The target was a transport-associated protein from Pseudomonadota, or possibly one domain of it. Its site for the binder, an antibody Fv, comprised two helical stretches, their adjoining loops and part of a strand.

Target sequence: MKKTTLLLTLGLAVLTPTLSGCFPAIATGVAATAAVAADRRTAGAVVEDEQLEWKISSAIQKALGDRAHVNVTSYNRIVLLTGEVPDEAAKQRAETLAKQTENVRAVVNELIIAAPSSLASRANDASLTTQVKARLVGNRDVPAHLVKVVTEGGVVYLMGLVTRREGDAATYVARTTSGVKRVVRVFEFISEAEAKRLDHAAKQSQNGR

Starting Fv: VH: QVQLQESGPGLVKPSETLSLTCTVSGFSISSSILHWVRQAPGKGLEWLGVIIDGEVIFYNTPFTSRLTISVDTSKNQFSLKLSSVTAADTAVYYCARDDHVALDHWGQGTLVTVSS VL: EIVLTQSPDFQSVTPKEKVTITCRASQSIGKNLHWYQQKPDQSPKLLIKHASTLESGIPSRFSGSGSGTDFTLTINSLEAEDAATYYCQQSKSRPVTFGQGTKLEIK

Predicted complex (target, then binder):
């Protein structure tokens, strides 16, 4: 009985690292490397952001149904709402549901009153996200892993725990990417000293730049 | 129709401040990427700086201490000030719009001569 | 900063001939390379954007190619009105930089 339980636990641990659910992202490899190694959020904050995205998305879907197309993105418990809702009441309802969720620090409501976006519009948004991320990787003024990129309707939203200098550099990259209509800065700004302290604390990522 | 027009004094004395204004029409400064570029007589093009959506400003490194870009959105104008000028700052100054690919519209340029 | 080096600095050419101007970047810039024409006493005029996309209103005798570090502007069947200085410009990273220019004259 005890030996069987131990084998099951070991098997679970082995399967978790080999689960190819991340394979498509890892196989492309180019954009993900720095983001994994040197996140300025705590590991707990990263997990909590994913939980907040799920909780808030579920609550909004339950309340608004298929008449709304709402994307929920959380970074360090700052929640961004993007997409389309049918009216102002739905827009306010989505914001209220996000604000009511435990541990949300702030809500940035970028929902527009419109019909849900087309598949062509969403494909274009995915392409813009890829282009912005690729250009951030090639930029020495901002490490690409510090910036979360969300694109909705040709509008690029930038999230992250960054200095003003890093945020301005990321804004330049996104705004000068072909096809980007507007950039919205959803950064949490920190001092250069605080950034240095957080990067030093994560110094196991010893990639001098 | 998209238009940019530079204006300001054509003659500036050494050590003084060069001040230029670009008046734009057919688009909003608050949703645009706008550059200053200059060209010394007989020389190539030199980028001075950019303002993004009326808020985020970058300067070319040699000019960081002398150059100020500012905007007046109510007048659809953005401006350049270059302090402590010398003869090396004599150039044609252009304002230009960036269509987030390239500089697609340019002002006609204004010659500024730095001379005692 | 990214240095753009054009070749040649100057070229005297016969009408109707094919002209090729090159631009080499000091590091990879993808397709973030643009071409301008500047006639005497005029502002620069955008010809080619994103390495190969012809700007609206530009004659089809102009074309651009390249990616990474090596770029080419081609003028098929040169016209007298094409006598100008040509500049490449990169938008990959700050500072924005231009090539030194290529002056074309008509024989």
């Amino acid at each position: 009985m005890k030996k069987t339980t131990l084998l099951l636990t070991l098997g679970l641990a082995v399967l978790t690292p080999t689960l190819s659910g991340c394979f498509p992202a890892i196989a492309t490899g180019v954009a993900a490397t720095a983001a994994v190694a040197a996140d300025r959020r705590t590991a707990g904050a990263v997990v909590e952001d994913e939980q907040l995205e799920w909780k808030i998305s579920s609550a909004i879907q339950k309340a608004l149904g298929d008449r709304a197309h709402v994307n929920v993105t959380s970074y360090n418990r700052i929640v961004l709402l993007t997409g389309e809702v049918p009216d102002e009441a739905a827009k306010q309802r989505a914001e209220t549901l996000a604000k009511q969720t435990e541990n949300v620090r702030a809500v940035v409501n970028e929902l527009i009153i419109a019909a849900p976006s087309s598949l062509a519009s969403r494909a274009n948004d995915a392409s813009l996200t890829t282009q912005v991320k690729a250009r951030l990787v090639g930029n020495r003024d901002v490490p690409a892993h510090l910036v979360k990129v969300v694109t909705e309707g040709g509008v690029v939203y930038l999230m992250g725990l960054v200095t003003r200098r890093e945020g301005d550099a990321a804004t330049y990259v996104a705004r000068t990417t072909s096809g980007v209509k507007r950039v919205v800065r959803v950064f949490e700004f920190i001092s250069e000293a605080e950034a240095k302290r957080l990067d030093h604390a994560a110094k196991q990522s010893q990639n001098g730049r | 129709q998209v238009q940019l027009q530079e204006s300001g004094p054509g003659l500036v004395k050494p050590s003084e401040t060069l001040s230029l204004t670009c008046t734009v029409s057919g688009f909003s400064i608050s949703s645009s990427i706008l550059h200053w570029v200059r060209q010394a007589p007989g020389k190539g093009l030199e980028w001075l700086g950019v303002i993004i959506d009326g808020e985020v400003i970058f300067y070319n490194t040699p000019f960081t201490s002398r150059l100020t870009i500012s905007v007046d959105t109510s007048k659809n104008q953005f401006s350049l000030k270059l302090s402590s000028v010398t003869a090396a700052d004599t150039a044609v100054y252009y304002c230009a719009r960036d269509d987030h690919v390239a500089l697609d519209h340019w002002g006609q340029g204004t010659l500024v001569t730095v001379s005692s | 900063e990214i240095v753009l080096t054009q070749s040649p600095d100057f070229q005297s050419v016969t009408p109707k001939e094919k002209v090729t101007i090159t631009c080499r970047a000091s590091q990879s810039i993808g397709k973030n390379l643009h071409w301008y024409q500047q006639k005497p006493d005029q502002s620069p005029k955008l010809l080619i954007k994103h390495a190969s996309t012809l700007e609206s209103g530009i004659p089809s005798r102009f074309s651009g190619s390249g990616s990474g570090t090596d770029f080419t502007l081609t003028i098929n069947s040169l016209e007298a009105e094409d006598a100008a200085t040509y500049y490449c410009q990169q938008s990959k990273s700050r500072p924005v930089t231009f090539g030194q220019g290529t002056k074309l004259e008509i024989k």

All structures, and each swap's effect on binding, were computed rather than measured. HC and LC mark the antibody's heavy and light chains, numbered sequentially rather than by an antibody scheme. Initially, most contacts came from CDR-H2, which lay against target Asp168, Thr171, Tyr172, Arg175 and Arg185.

## Design 1: HC Ile52 to Tyr

Swapping HC Ile52 to Tyr in CDR-H2 weakened the modelled interaction. Isoleucine had rested against target Tyr172 and Arg175, whereas the variant could not be placed reliably. The larger ring may not have fitted there. The starting Fv remained the current lead.

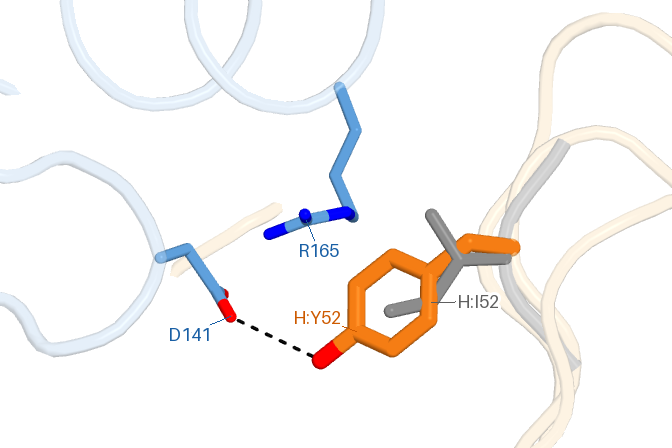
HC Ile52 (gray) to Tyr (orange), with target Asp141 and Arg165 (blue) and the old binder laid onto the new pose. Only one of the repeated predictions is pictured each time, with dashes for its possible hydrogen bonds; some don't hold up in repeat predictions, and the text doesn't count them.

## Design 2: LC Arg94 to Pro

Changing LC Arg94 to Pro in CDR-L3 had a large positive predicted effect. Proline gave up a salt bridge to target Asp141 but stayed against target Tyr172, which gained a backbone hydrogen bond from LC Ser91. Because proline restricts the backbone, it may have held the loop in a shape worth more than the charge pair. This design became the current lead.

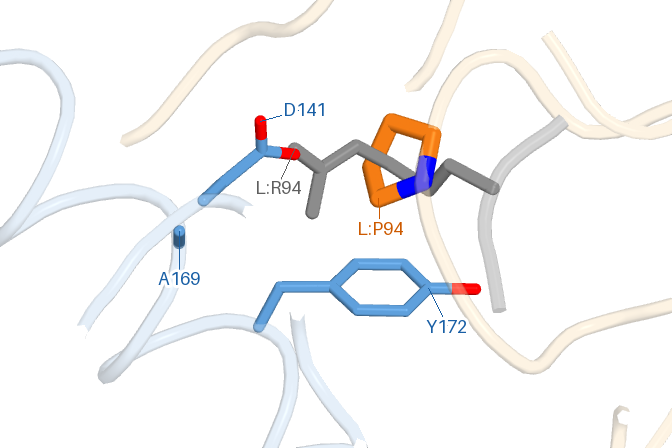
LC Arg94 to Pro, with target Asp141, Ala169 and Tyr172.

## Design 3: HC Val56 to Ile

The swap of HC Val56 to Ile in CDR-H2 left predicted binding about the same. In the current lead, valine touched only target Asp168. Isoleucine also reached target Thr171 and Arg185, and LC Lys92 gained a hydrogen bond to the backbone of target Val137. The added contacts brought no clear benefit, so valine stayed.

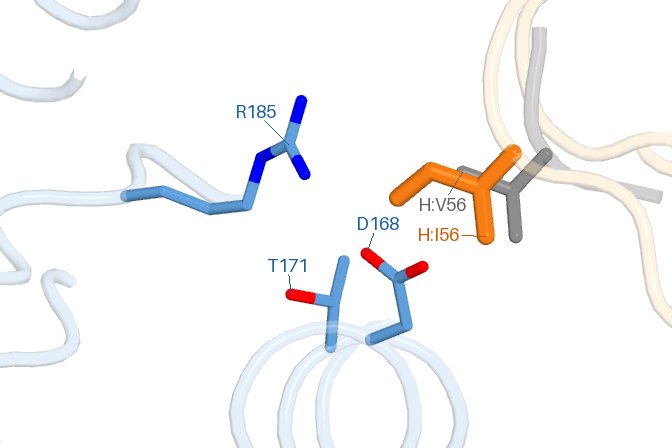
HC Val56 to Ile, with target Asp168, Thr171 and Arg185.

## Design 4: HC Asp53 to Gln

Changing HC Asp53 to Gln in CDR-H2 was computed to be highly unfavorable. Aspartate had lain against target Arg175 and formed a salt bridge with it, while glutamine yielded no dependable binding pose. The neutral amide probably removed an electrostatic anchor, and aspartate was retained.

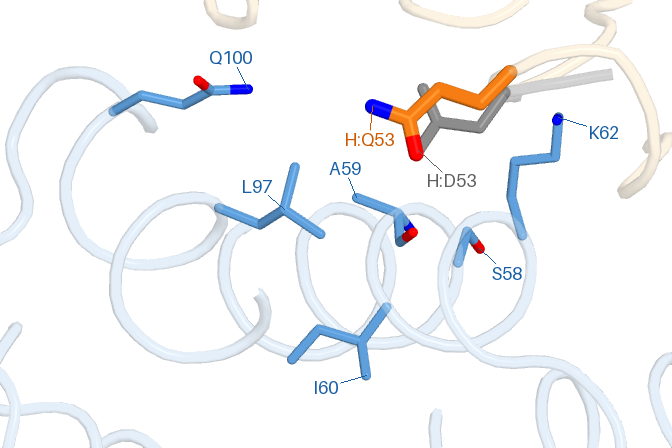
HC Asp53 to Gln, with the old binder laid onto the new pose and target Ser58, Ala59, Ile60, Lys62, Leu97 and Gln100 drawn.

## Design 5: HC Val56 to Thr

With HC Val56 changed to Thr, the design came out behind in the prediction. Threonine kept the contact with target Asp168 and added a hydrogen bond to target Arg185. Since valine and isoleucine performed alike, the hydroxyl may have cost more to strip of water than its bond repaid. The swap was dropped.

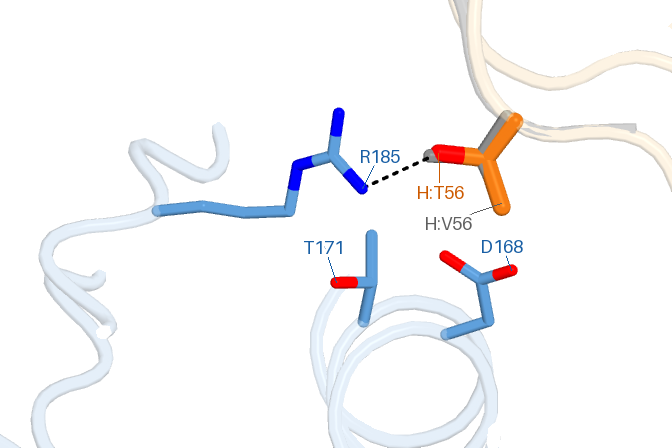
HC Val56 to Thr, with target Asp168, Thr171 and Arg185.

## Design 6: HC Glu55 to Thr

Swapping HC Glu55 to Thr in CDR-H2 was predicted to destabilize the complex. Glutamate had formed a salt bridge with target Arg185, which the shorter, uncharged threonine only grazed. Both reach and charge probably mattered, and glutamate stayed.

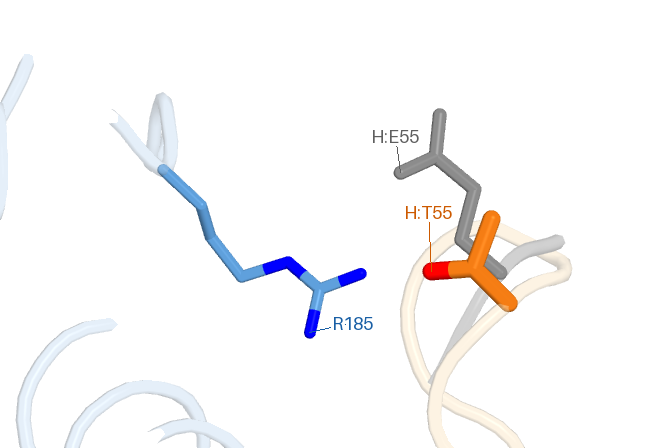
HC Glu55 to Thr, with target Arg185.

## Design 7: HC Ile33 to Gly

The predicted effect of changing HC Ile33 to Gly in CDR-H1 was roughly neutral. Target Arg175 lost most of its contact with this position, its packing with HC Asp53 and its backbone hydrogen bond from HC Ser31. HC Ile52 also parted from target Tyr172.

However, target Arg175 gained a salt bridge with HC Asp98, while HC His100 settled against it and hydrogen-bonded to its backbone. CDR-H3 thus appeared to offset the losses. The current lead was unchanged.

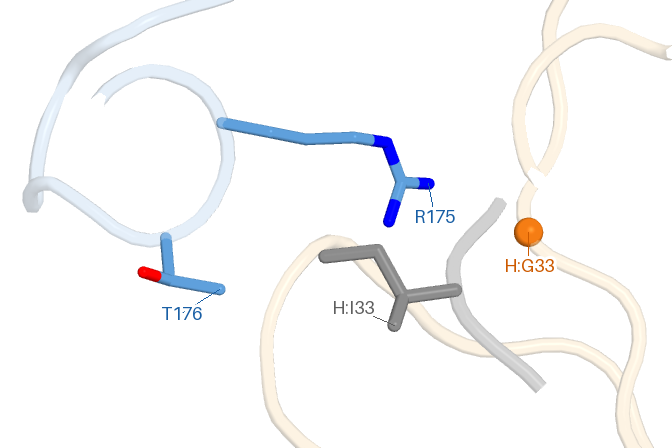
HC Ile33 to Gly, with target Arg175 and Thr176.

## Design 8: LC Pro94 to Ser

The modelled interaction became much weaker on swapping LC Pro94 to Ser. Proline had sat against target Tyr172, whereas serine scarcely reached that residue or target Asp141. The bond from LC Lys92 to the target Val137 backbone reappeared without rescuing the design. Serine probably sacrificed both nonpolar contact and loop stiffness, so proline was kept.

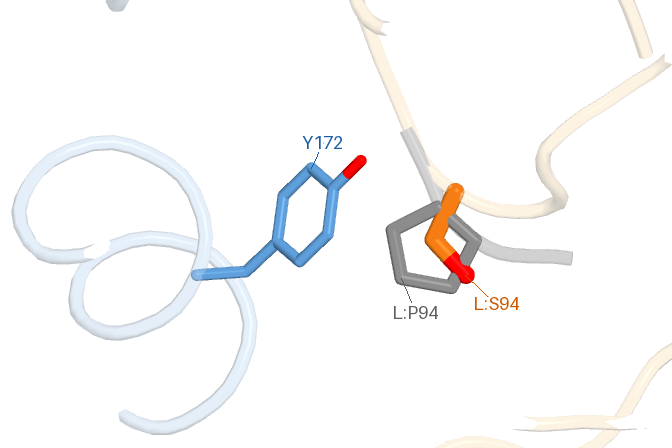
LC Pro94 to Ser, with target Tyr172.

## Design 9: LC Gly30 to Leu

Changing LC Gly30 to Leu in CDR-L1 was predicted to stabilize the complex. Glycine had made no consistent contact, but leucine leaned on target Arg135, whose long side chain offers nonpolar surface. LC Lys92 again bonded to the target Val137 backbone. That bond had also accompanied neutral and unfavorable swaps, making the new packing the likelier explanation. This design became the current lead.

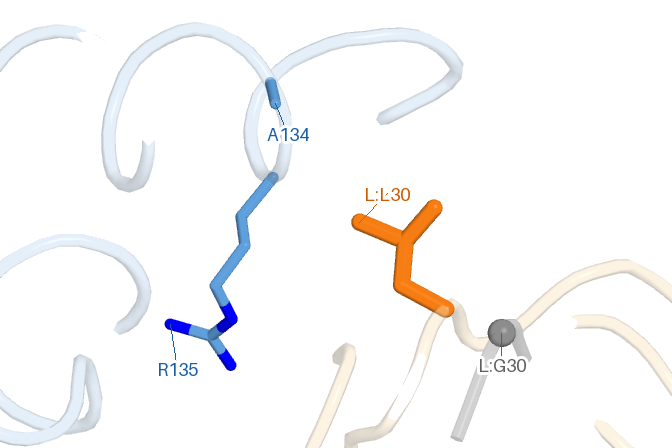
LC Gly30 to Leu, with target Ala134 and Arg135.

## Design 10: HC Val101 to Gly

With HC Val101 changed to Gly in CDR-H3, the design came out ahead in the prediction. Valine had contacted target Ser178, while glycine merely brushed target Thr176. The neighboring HC His100, however, now nestled against target Thr176, Thr177 and Ser178. Less bulk or more backbone freedom may have let it approach. The swap was carried into the current lead.

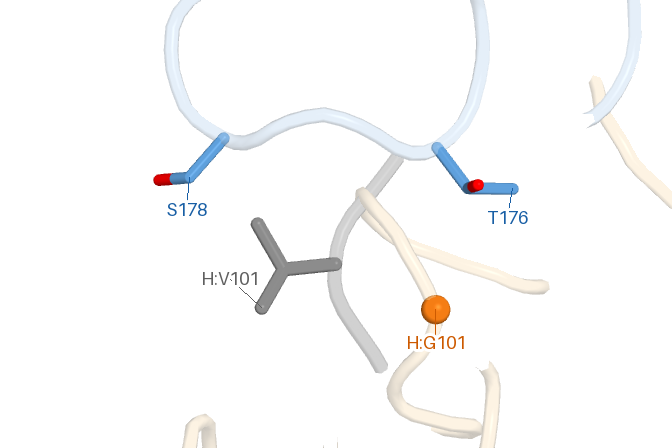
HC Val101 to Gly, with target Thr176 and Ser178.

## Design 11: HC Phe58 to His

Swapping HC Phe58 to His in CDR-H2 had a negative predicted effect. Phenylalanine had covered target Asp168, Ala169 and Tyr172, and histidine retained only the first two. The smaller, more polar ring seemed a poorer partner for the tyrosine and was not adopted.

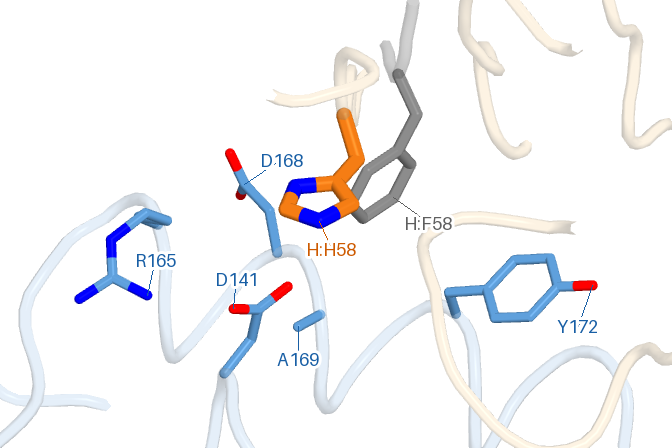
HC Phe58 to His, with target Asp141, Arg165, Asp168, Ala169 and Tyr172.

## Design 12: LC Pro94 to Asn

The swap of LC Pro94 to Asn was computed to be unfavorable. Both residues lay against target Tyr172, so contacts alone did not explain the difference. Proline's advantage over arginine, serine and asparagine suggested a role for backbone restraint, and it stayed.

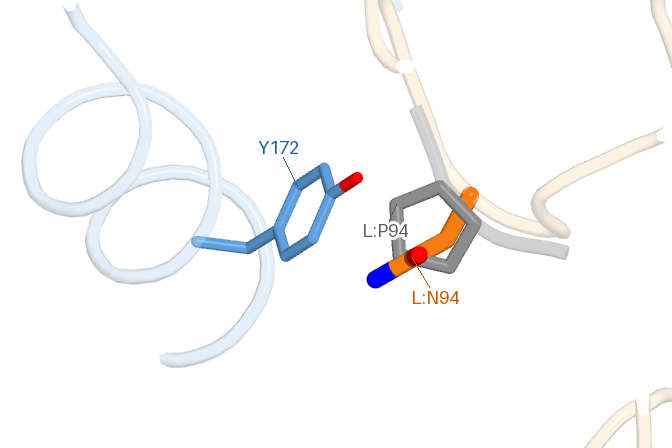
LC Pro94 to Asn, with target Tyr172.

## Design 13: HC Phe58 to Leu

Changing HC Phe58 to Leu left the design about level in the prediction. Leucine lost contact with target Ala169 but kept target Asp168 and Tyr172. Together with the histidine result, this suggested that nonpolar contact with the tyrosine mattered more than aromaticity. The current lead kept phenylalanine.

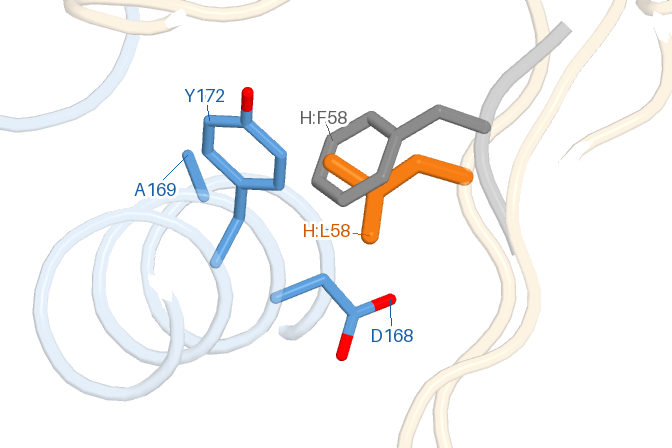
HC Phe58 to Leu, with target Asp168, Ala169 and Tyr172.

## Design 14: HC His100 to Glu

Swapping HC His100 to Glu in CDR-H3 made little difference to the modelled interaction. Histidine had lain along target Thr176, Thr177 and Ser178 and hydrogen-bonded to the target Val180 backbone. Glutamate touched target Ser178 and hydrogen-bonded to it and to the target Gly179 backbone. One arrangement apparently substituted for the other, and histidine was retained.

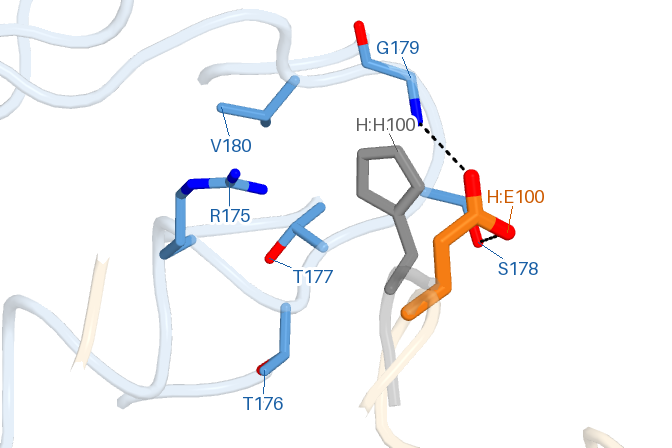
HC His100 to Glu, with target residues Arg175 through Val180.

## What the predictions favored

Design 10 was the best overall, far ahead of the start in the prediction. It combined LC Arg94 to Pro, LC Gly30 to Leu and HC Val101 to Gly.

Final Fv: VH: QVQLQESGPGLVKPSETLSLTCTVSGFSISSSILHWVRQAPGKGLEWLGVIIDGEVIFYNTPFTSRLTISVDTSKNQFSLKLSSVTAADTAVYYCARDDHGALDHWGQGTLVTVSS VL: EIVLTQSPDFQSVTPKEKVTITCRASQSILKNLHWYQQKPDQSPKLLIKHASTLESGIPSRFSGSGSGTDFTLTINSLEAEDAATYYCQQSKSPPVTFGQGTKLEIK

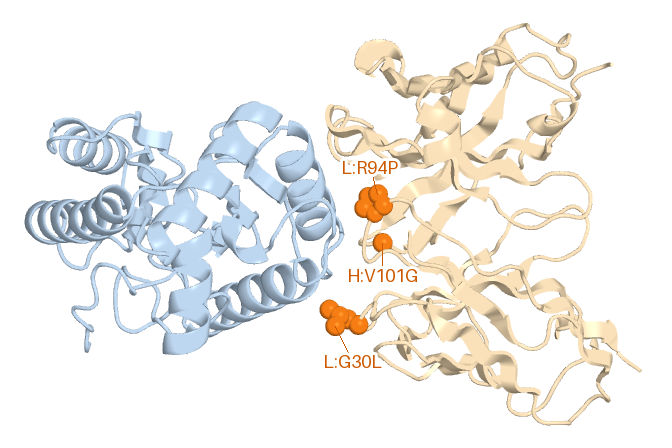
The final complex, with the target pale blue, the binder pale orange and side chains that differ from the start as orange spheres.

The predictions favored acidic residues at HC 53 and HC 55, facing target Arg175 and Arg185. Around target Tyr172 they favored nonpolar side chains: isoleucine at HC 52, phenylalanine or leucine at HC 58, and proline at LC 94. Valine or isoleucine suited HC 56, beside target Asp168.

Leucine at LC 30 covered target Ala134 and Arg135 in the final model, with LC Asn32, Ser91 and Lys92 also engaging that arginine. Glycine was preferred at HC 101, next to a histidine or glutamate at HC 100 that could hydrogen-bond to the target loop. HC 33 tolerated losing its side chain.

The predictions argued against neutralizing either CDR-H2 acid, placing a bulky tyrosine at HC 52, introducing polar residues at HC 56 or HC 58, or replacing the proline at LC 94.